Stepwise mutation of a nanobody against 4-hydroxybenzoyl-CoA thioesterase

The target is a bacterial 4-hydroxybenzoyl-CoA thioesterase. The site lies on a set of strands and their adjoining loops, and includes the start of the chain. All structures and outcomes described here are computed predictions, plausible but untested by experiment.

Target sequence: MFKINMQVRDYECDLQGIVNNAVYMNYLEHARHEFLLDNNVNFVELSQQGIDLVVVKAEIEFKKSLKPADKFYVTILAKLDGRVRMKFIQNIFLEDGTLIVSATITGVVTKNGRPIKPNLGFL

Starting nanobody (VHH) sequence: QVQLQESGGGLVQSGGSLRLSCAASRNNSDIFVMGWYRQAPGNQRELVASIFFGGSTYYVDSVKGRFTISRDIAENTVYLQMNSLNPEDTAVYYCKGKVQTEYGVYDYWGKGTQVTVSS

The predicted pose of the binder on its target:
């Protein structure tokens, strides 16, 4: 189980004073990037070799809203999904444990645009 | 299923200390955060402190500097050391564990242990 702490920034909020729904995708992506680095996988470097992680599906349930200056954490559980897909089960919680977002992100590892079996060492 | 059992509650004088324990018995493998909550009569249950099994901790402001959450990984037990207690700390204290699976997030609660701080 991976966890990263984050905080809402003022510019991420809409006119109603809550985080815009699209911004949650950015939180989830940042968490995936840090998770992969923590597992010695750097897609900036791999992309230079033609190896990319492509998100092909995002399933997101918005349960509650984040507000300006809220501190939260994102959790990640990663698994294989068939021969070429990966799933990232991600949740966003307030520091007090309140569930904010429940998400499943499906990715495919490609080499030169062609799907390959993910051999990332941590699955 | 995760089962949580609190112990260590009781009656203590103002200024005193207590140590609460929360033992996870059976099926403990996937709890990623453990927390202590409390509920005084007429109030909502509120978070007091939590510990992520990577070691990071969180405290509400009203207990910072007085309470310390810790864990014993080998014993699957989380502790709440409560120092400098005052009558406002009187409540039922509950342990909660969170489990994250591919099917969802599940909360498991203990049955609670009474802490009473006399003046």
């Amino acid at each position: 189980m991976f966890k990263i702490n984050m905080q809402v920034r003022d510019y991420e909020c809409d006119l109603q004073g809550i985080v815009n729904n699209a911004v949650y995708m950015n939180y989830l992506e940042h968490a995936r990037h840090e998770f992969l680095l923590d597992n010695n996988v750097n897609f900036v470097e791999l992309s230079q070799q033609g190896i990319d992680l492509v998100v092909v599906k995002a399933e997101i349930e918005f349960k509650k809203s984040l507000k300006p200056a809220d501190k939260f954490y994102v959790t990640i559980l990663a698994k294989l999904d068939g021969r070429v897909r990966m799933k990232f089960i991600q949740n966003i919680f307030l520091e007090d444990g309140t569930l904010i977002v429940s998400a499943t992100i499906t990715g495919v590892v490609t080499k030169n645009g062609r799907p390959i079996k993910p051999n990332l060492g941590f699955l | 299923q995760v089962q949580l059992q609190e112990s260590g509650g009781g009656l203590v004088q103002s200024g005193g200390s207590l140590r609460l324990s929360c033992a996870a018995s059976r099926n403990n493998s996937d709890i990623f955060v453990m927390g202590w909550y409390r509920q005084a009569p007429g109030n909502q249950r509120e978070l007091v402190a939590s510990i992520f099994f990577g070691g990071s901790t969180y405290y509400v402001d009203s207990v910072k500097g007085r309470f310390t959450i810790s864990r014993d990984i080998a014993e699957n037990t989380v502790y709440l050391q409560m120092n400098s207690l005052n009558p406002e700390d009187t409540a039922v204290y509950y342990c909660k564990g969170k489990v994250q699976t591919e099917y969802g997030v599940y909360d498991y609660w203990g049955k609670g242990t009474q802490v009473t701080v006399s003046s």

Residues are numbered sequentially along each chain, not by an antibody scheme. The target's strands contribute Lys3, Tyr73, Thr75, Ile89, Asn91 and Phe93 to the site, and its loops add Met1 and the stretch from Glu95 to Leu99. Each round makes one mutation in the binder, starting from the best design so far.

Round 1 makes F52R in CDR2, where Phe52 rests against target Lys3. The variant is predicted to underperform the starting design. Its position on the target is uncertain, but replacing an aromatic ring with a positive charge beside a lysine plausibly trades packing for repulsion.

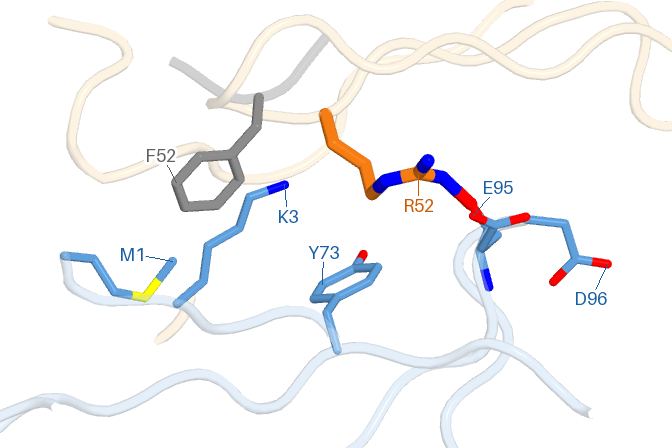
F52R near target Met1, Lys3, Tyr73, Glu95 and Asp96, with the old side chain gray, the new one orange and target residues blue. In every panel, a dashed line is a polar contact in that particular model; the text goes by what most predictions agree on, which may be fewer bonds.

Round 2 makes E102F in CDR3, where Glu102 touches target Ile89 and forms a salt bridge with Lys79. Modelled binding drops. No reliable arrangement of the complex emerges, and the likely cost is the charge pair, which phenylalanine cannot form.

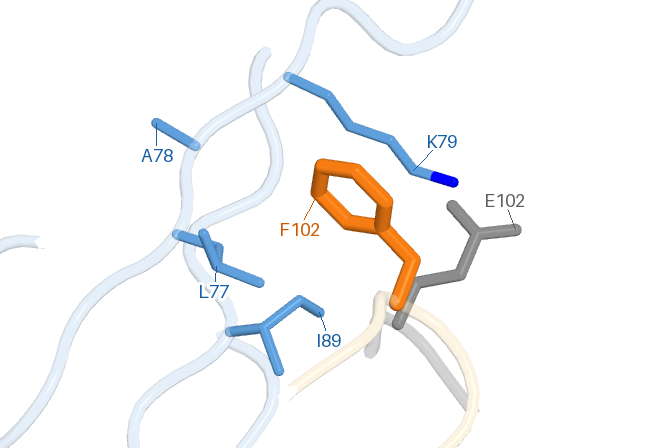
E102F beside target Leu77, Ala78, Lys79 and Ile89.

In round 3, Y58D replaces a CDR2 tyrosine that lies against target Glu95. Next to the starting design, the variant is expected to bind worse. Its contacts cannot be assigned, but aspartate probably gives up the ring's packing while bringing negative charge toward an acidic loop.

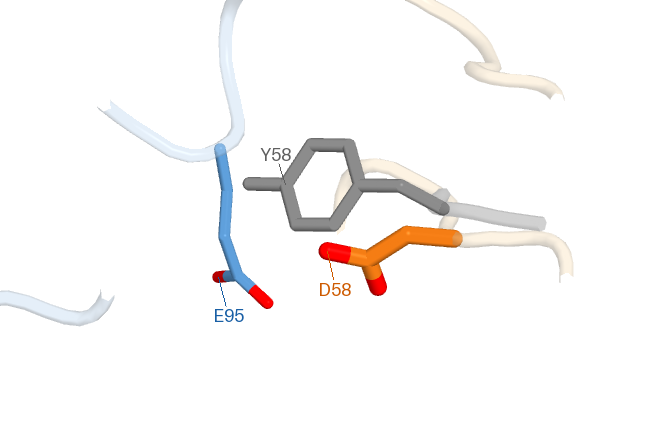
Y58D beside target Glu95, with the variant laid onto the earlier design's pose.

Round 4 makes F32N in CDR1, where Phe32 sits among target Met1, Thr75 and Phe93. The computed verdict is weaker binding. The variant has no dependable placement, and a short polar amide seems poorly suited to this largely nonpolar patch.

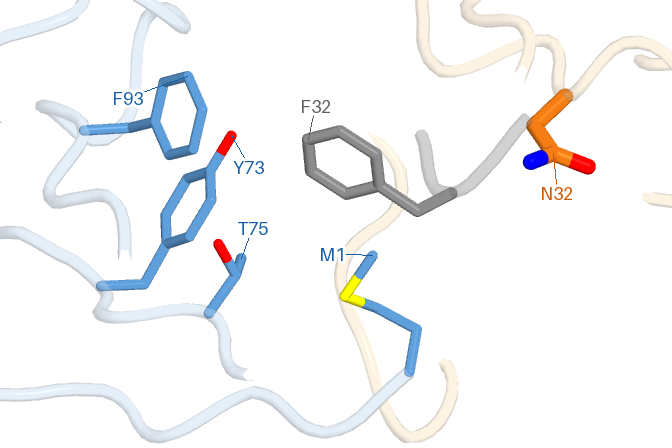
F32N near target Met1, Tyr73, Thr75 and Phe93, with the variant laid onto the earlier design's pose.

Round 5 makes Q100E in CDR3. Gln100 touches target Met1 and hydrogen-bonds to Thr75, Asn91 and the backbone of Ile89. Predicted binding is impaired, so the starting design stays. The new geometry is uncertain, but glutamate cannot donate hydrogen bonds as glutamine does, and its charge may be costly to bury.

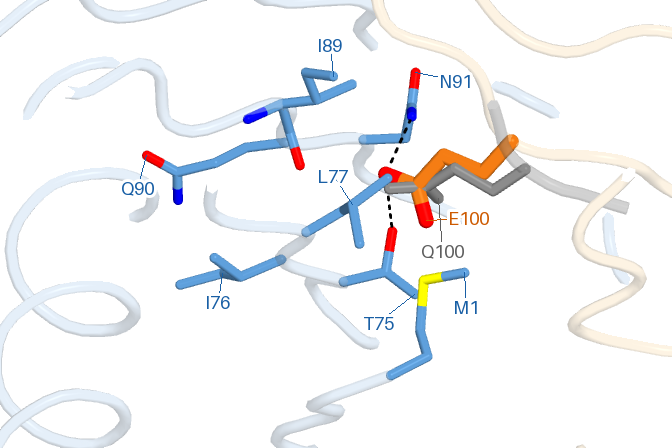
Q100E among target Met1, Thr75, Ile89, Asn91 and their neighbours.

In round 6, S56D replaces a CDR2 serine that hydrogen-bonds to target Lys3. The variant is predicted to outperform the starting design by a wide margin, and S56D is carried forward. Asp56 forms a salt bridge with Lys3 and a hydrogen bond with target Asn5. Giving the lysine a partner of opposite charge probably accounts for much of the gain.

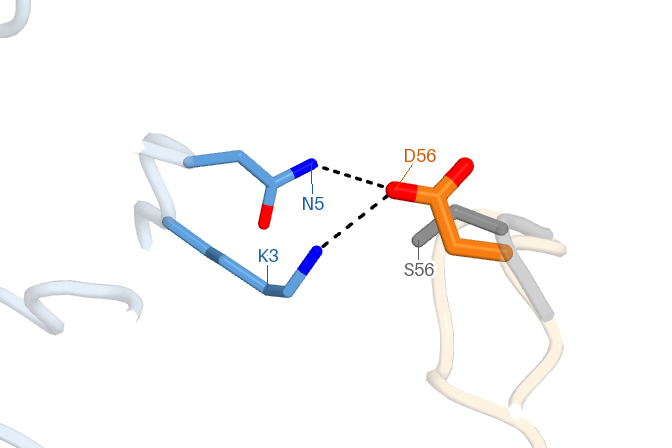
S56D beside target Lys3 and Asn5.

Round 7 makes K98W in CDR3, where Lys98 now rests on target Gly97. Modelled binding drops sharply. The variant cannot be placed with confidence, perhaps because a rigid indole does not fit where a flexible lysine lies close to the target's loop.

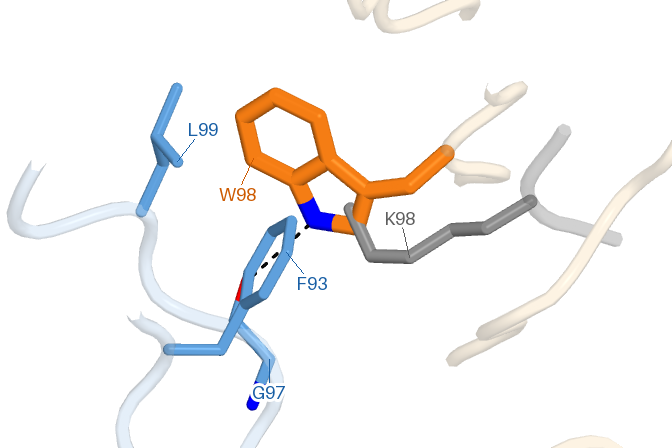
K98W near target Phe93, Gly97 and Leu99.

Round 8 makes Y58R, with Tyr58 now against target Glu95 and Asp96. Next to the best design so far, the variant is expected to bind far worse. No trustworthy contacts emerge. Since both charges fare poorly here, the ring's shape probably matters more than complementing the acidic loop.

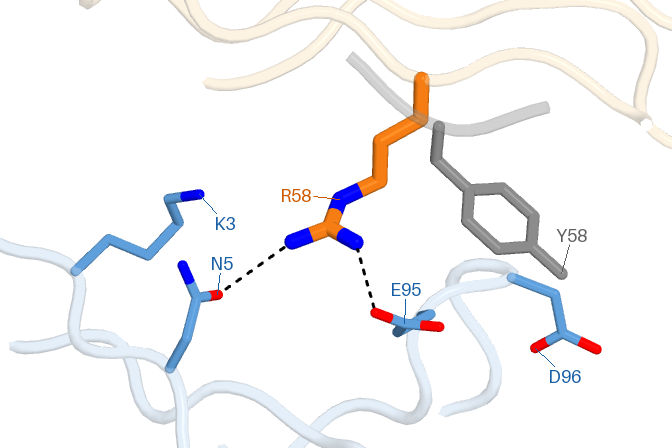
Y58R near target Lys3, Asn5, Glu95 and Asp96.

In round 9, F52Y adds a hydroxyl to the ring that meets target Lys3 and Tyr73. The computed verdict is weaker binding. Tyr52 keeps those contacts and adds a hydrogen bond to the backbone of target Glu95, so the contacts do not explain the loss. Stripping water from the hydroxyl may cost more than the bond returns.

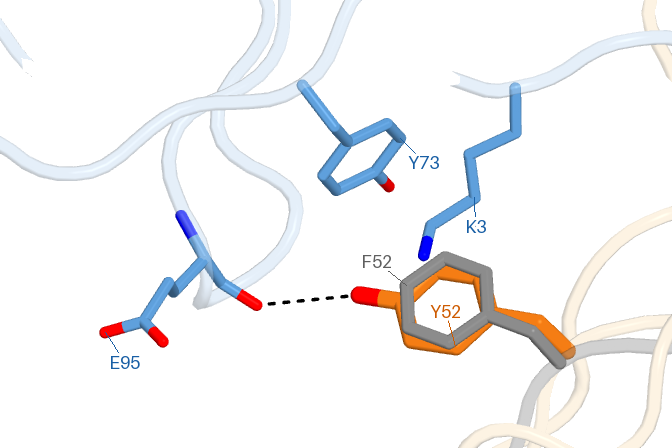
F52Y beside target Lys3, Tyr73 and Glu95.

Round 10 makes F52V, replacing the same ring against target Lys3 and Tyr73. Predicted binding is greatly impaired. Val52 still reaches both residues, and binder Val105 gains contact with target Leu99. The partners alone give no explanation, though valine presumably covers less of their surface.

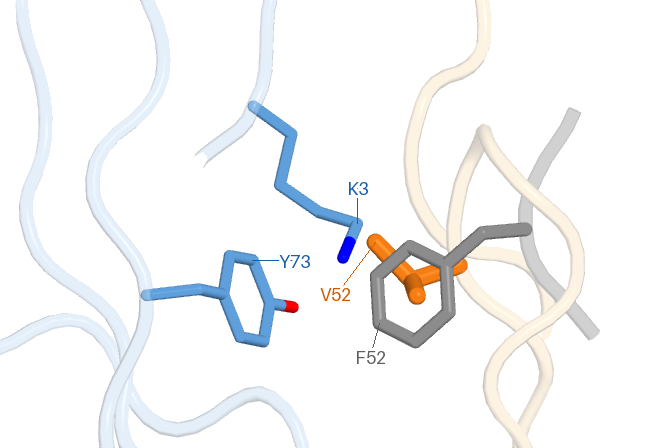
F52V beside target Lys3 and Tyr73.

Round 11 makes V105T in CDR3, where Val105 leans on target Phe93. The variant is predicted to underperform the best design so far. Thr105 only grazes target Asn91, Phe93 and Leu99, while binder Lys98 switches from target Gly97 to Phe93. Threonine is close to valine in shape, so its added polarity is the likely cause.

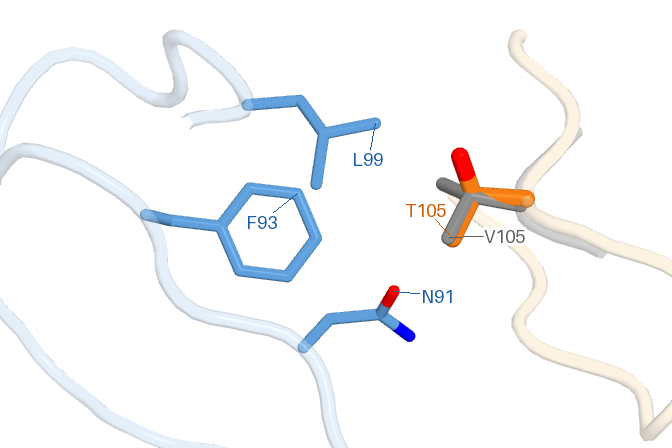
V105T near target Asn91, Phe93 and Leu99.

In round 12, F32M replaces the ring that contacts target Met1, Thr75 and Phe93. Modelled binding rises, and F32M is kept alongside S56D. Met32 retains these partners as the binder shifts on the target. Binder Val33 now meets target Phe93 and Gly97, and binder Ser50 hydrogen-bonds to the backbone of target Asp96. In exchange, binder Gln100 loses its contact with target Met1 and its bonds to Thr75 and Ile89. A flexible nonpolar side chain may let the binder settle more closely against the loop.

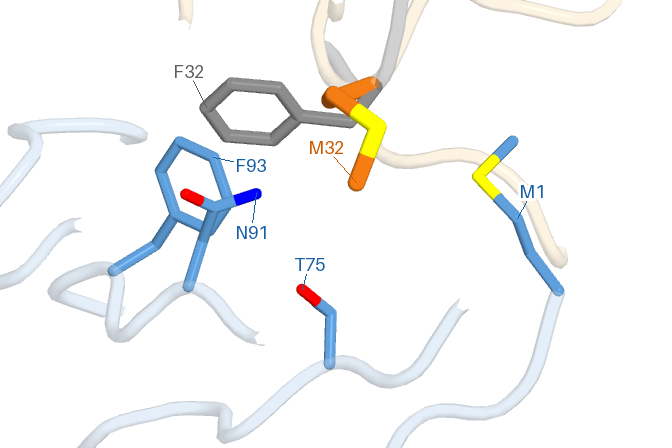
F32M among target Met1, Thr75, Asn91 and Phe93, with the old binder laid onto the new pose.

Round 13 makes F52L, with Phe52 now touching target Lys3, Tyr73, Phe93, Glu95 and Gly97. Next to the best design so far, the variant is expected to bind far worse. Leu52 keeps only Tyr73, and the neighbouring binder Phe53 loses target Phe2, Lys3 and Thr75. Hydrophobicity alone appears insufficient, and the flat ring may also support its neighbour's packing.

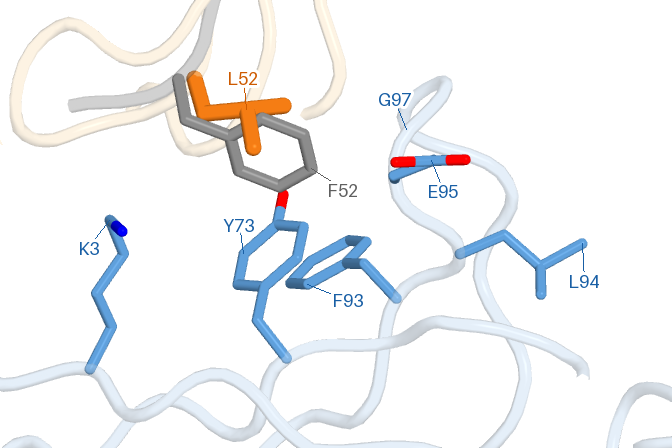
F52L near target Lys3, Tyr73, Phe93, Leu94, Glu95 and Gly97.

Round 14 makes S50G in CDR2, where Ser50 hydrogen-bonds to the backbone of target Asp96. The computed verdict is much weaker binding. The complex is no longer well defined. Glycine has no hydroxyl with which to hold the target's loop, and it may also loosen the binder's own backbone.

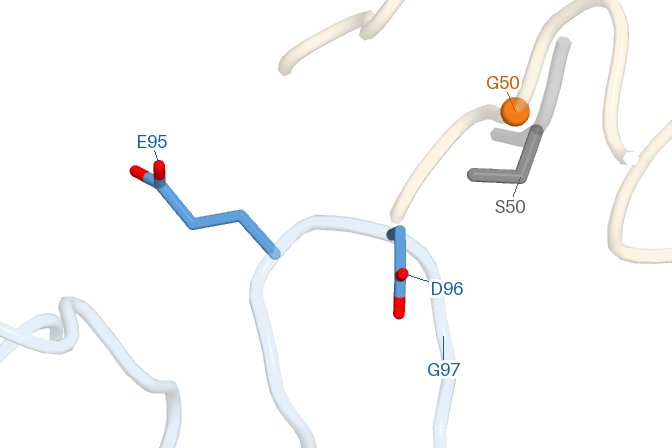
S50G near target Glu95, Asp96 and Gly97, with the variant laid onto the earlier design's pose.

In round 15, G54D replaces a CDR2 glycine that has no consistent contact with the target. Predicted binding is improved, and G54D joins F32M and S56D. Asp54 lies against target Lys3 and forms a salt bridge with it, while binder Phe52 loses target Glu95 and binder Phe53 loses target Phe2. Another carboxylate at the lysine apparently outweighs those losses.

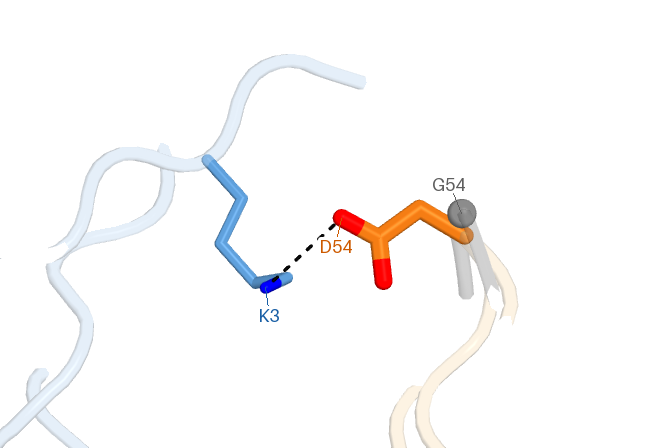
G54D beside target Lys3.

Round 16 makes M32W, where Met32 sits among target Met1, Thr75 and Phe93. The variant is predicted to fall far short of the best design so far. Trp32 keeps the same partners. Binder Phe53 trades target Thr75 for Phe2, and target Phe93 is met by binder Val105 in place of Val33. The bulky indole probably disturbs the packing around it.

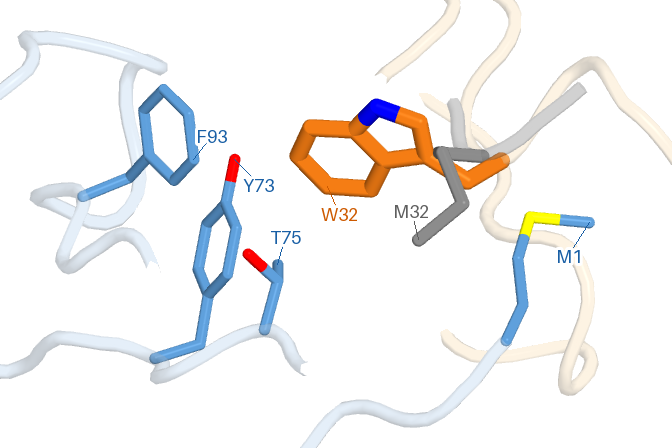
M32W near target Met1, Tyr73, Thr75 and Phe93, with the old binder laid onto the new pose.

Round 17 makes Y58R in a binder that now also carries Met32 and Asp54, with Tyr58 still against target Glu95 and Asp96. Modelled binding drops steeply. Arg58 forms a salt bridge with Glu95 and a hydrogen bond with target Asn5, but comes close to the like charge of target Lys3. The binder shifts, gaining some contacts while its Val33 leaves target Phe93 and Gly97 and its framework Leu47 leaves Asp96. Repulsion and poorer seating on the loop plausibly outweigh the new bonds.

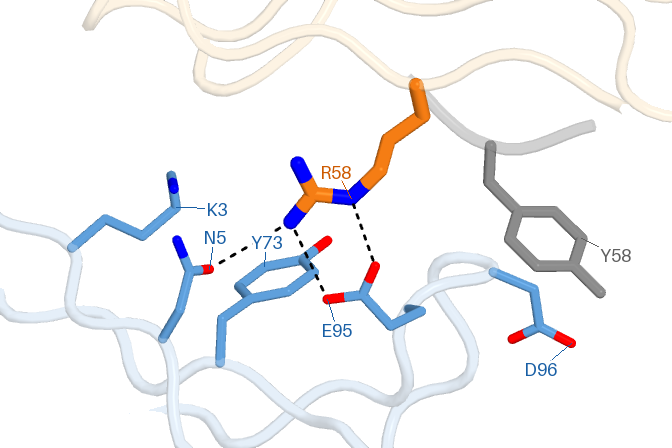
Y58R among target Lys3, Asn5, Tyr73, Glu95 and Asp96.

Round 18 makes M32F, putting the original ring where Met32 touches target Met1, Thr75 and Phe93. Next to the best design so far, the variant is expected to bind worse. Phe32 meets the same residues, but the binder shifts. Despite gains elsewhere, it loses the Val33 packing and the Ser50 hydrogen bond that appeared with methionine. This supports the inference that position 32 acts through the seating of the whole binder.

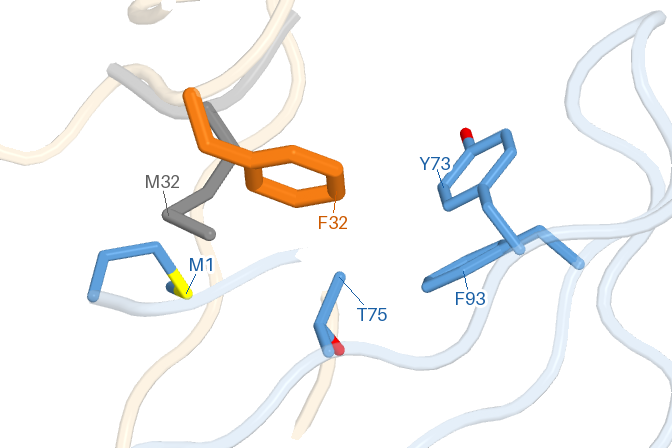
M32F near target Met1, Tyr73, Thr75 and Phe93, with the old binder laid onto the new pose.

The best design overall carries F32M, G54D and S56D. It is predicted to bind far better than the starting design, and its interface is modelled with confidence.

Final sequence: QVQLQESGGGLVQSGGSLRLSCAASRNNSDIMVMGWYRQAPGNQRELVASIFFDGDTYYVDSVKGRFTISRDIAENTVYLQMNSLNPEDTAVYYCKGKVQTEYGVYDYWGKGTQVTVSS

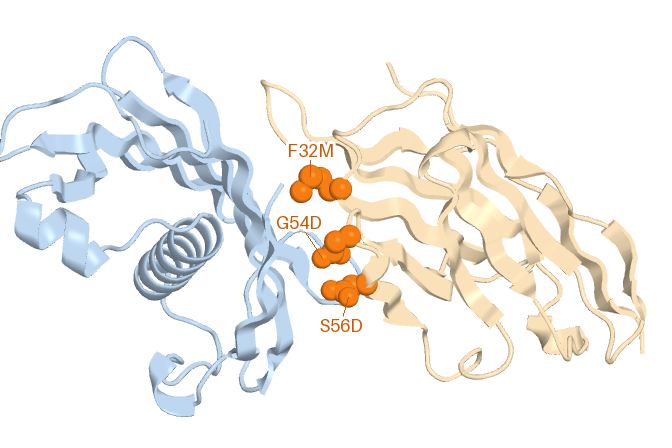
The whole final complex, with the target pale blue, the binder pale orange and the side chains changed by F32M, G54D and S56D as orange spheres.

The predictions favor a binder that offers acidic side chains to target Lys3, here aspartates at positions 54 and 56. They also favor aromatic packing from the same CDR. Binder Phe52 covers target Lys3, Tyr73, Phe93 and Gly97, while binder Tyr58 lies along target Glu95 and Asp96. For the target patch of Met1, Thr75 and Phe93, the preferred partner is a flexible, nonpolar methionine at position 32. It comes with a seating in which binder Val33 packs against the target and Ser50 hydrogen-bonds to its loop. In CDR3, Lys98, Gln100, Glu102 and Val105 each fare better than the one substitute tried, although Glu102 is absent from the final interface.

The predictions disfavor either charge at binder position 58, aliphatic, hydroxylated or basic replacements at 52, and a short polar or bulky aromatic residue at 32. They also argue against glycine at 50, tryptophan at 98, an acid at 100, phenylalanine at 102 and added polarity at 105. New polar bonds are favored where they replace a small residue beside target Lys3, and disfavored where they require changing a ring that already packs well.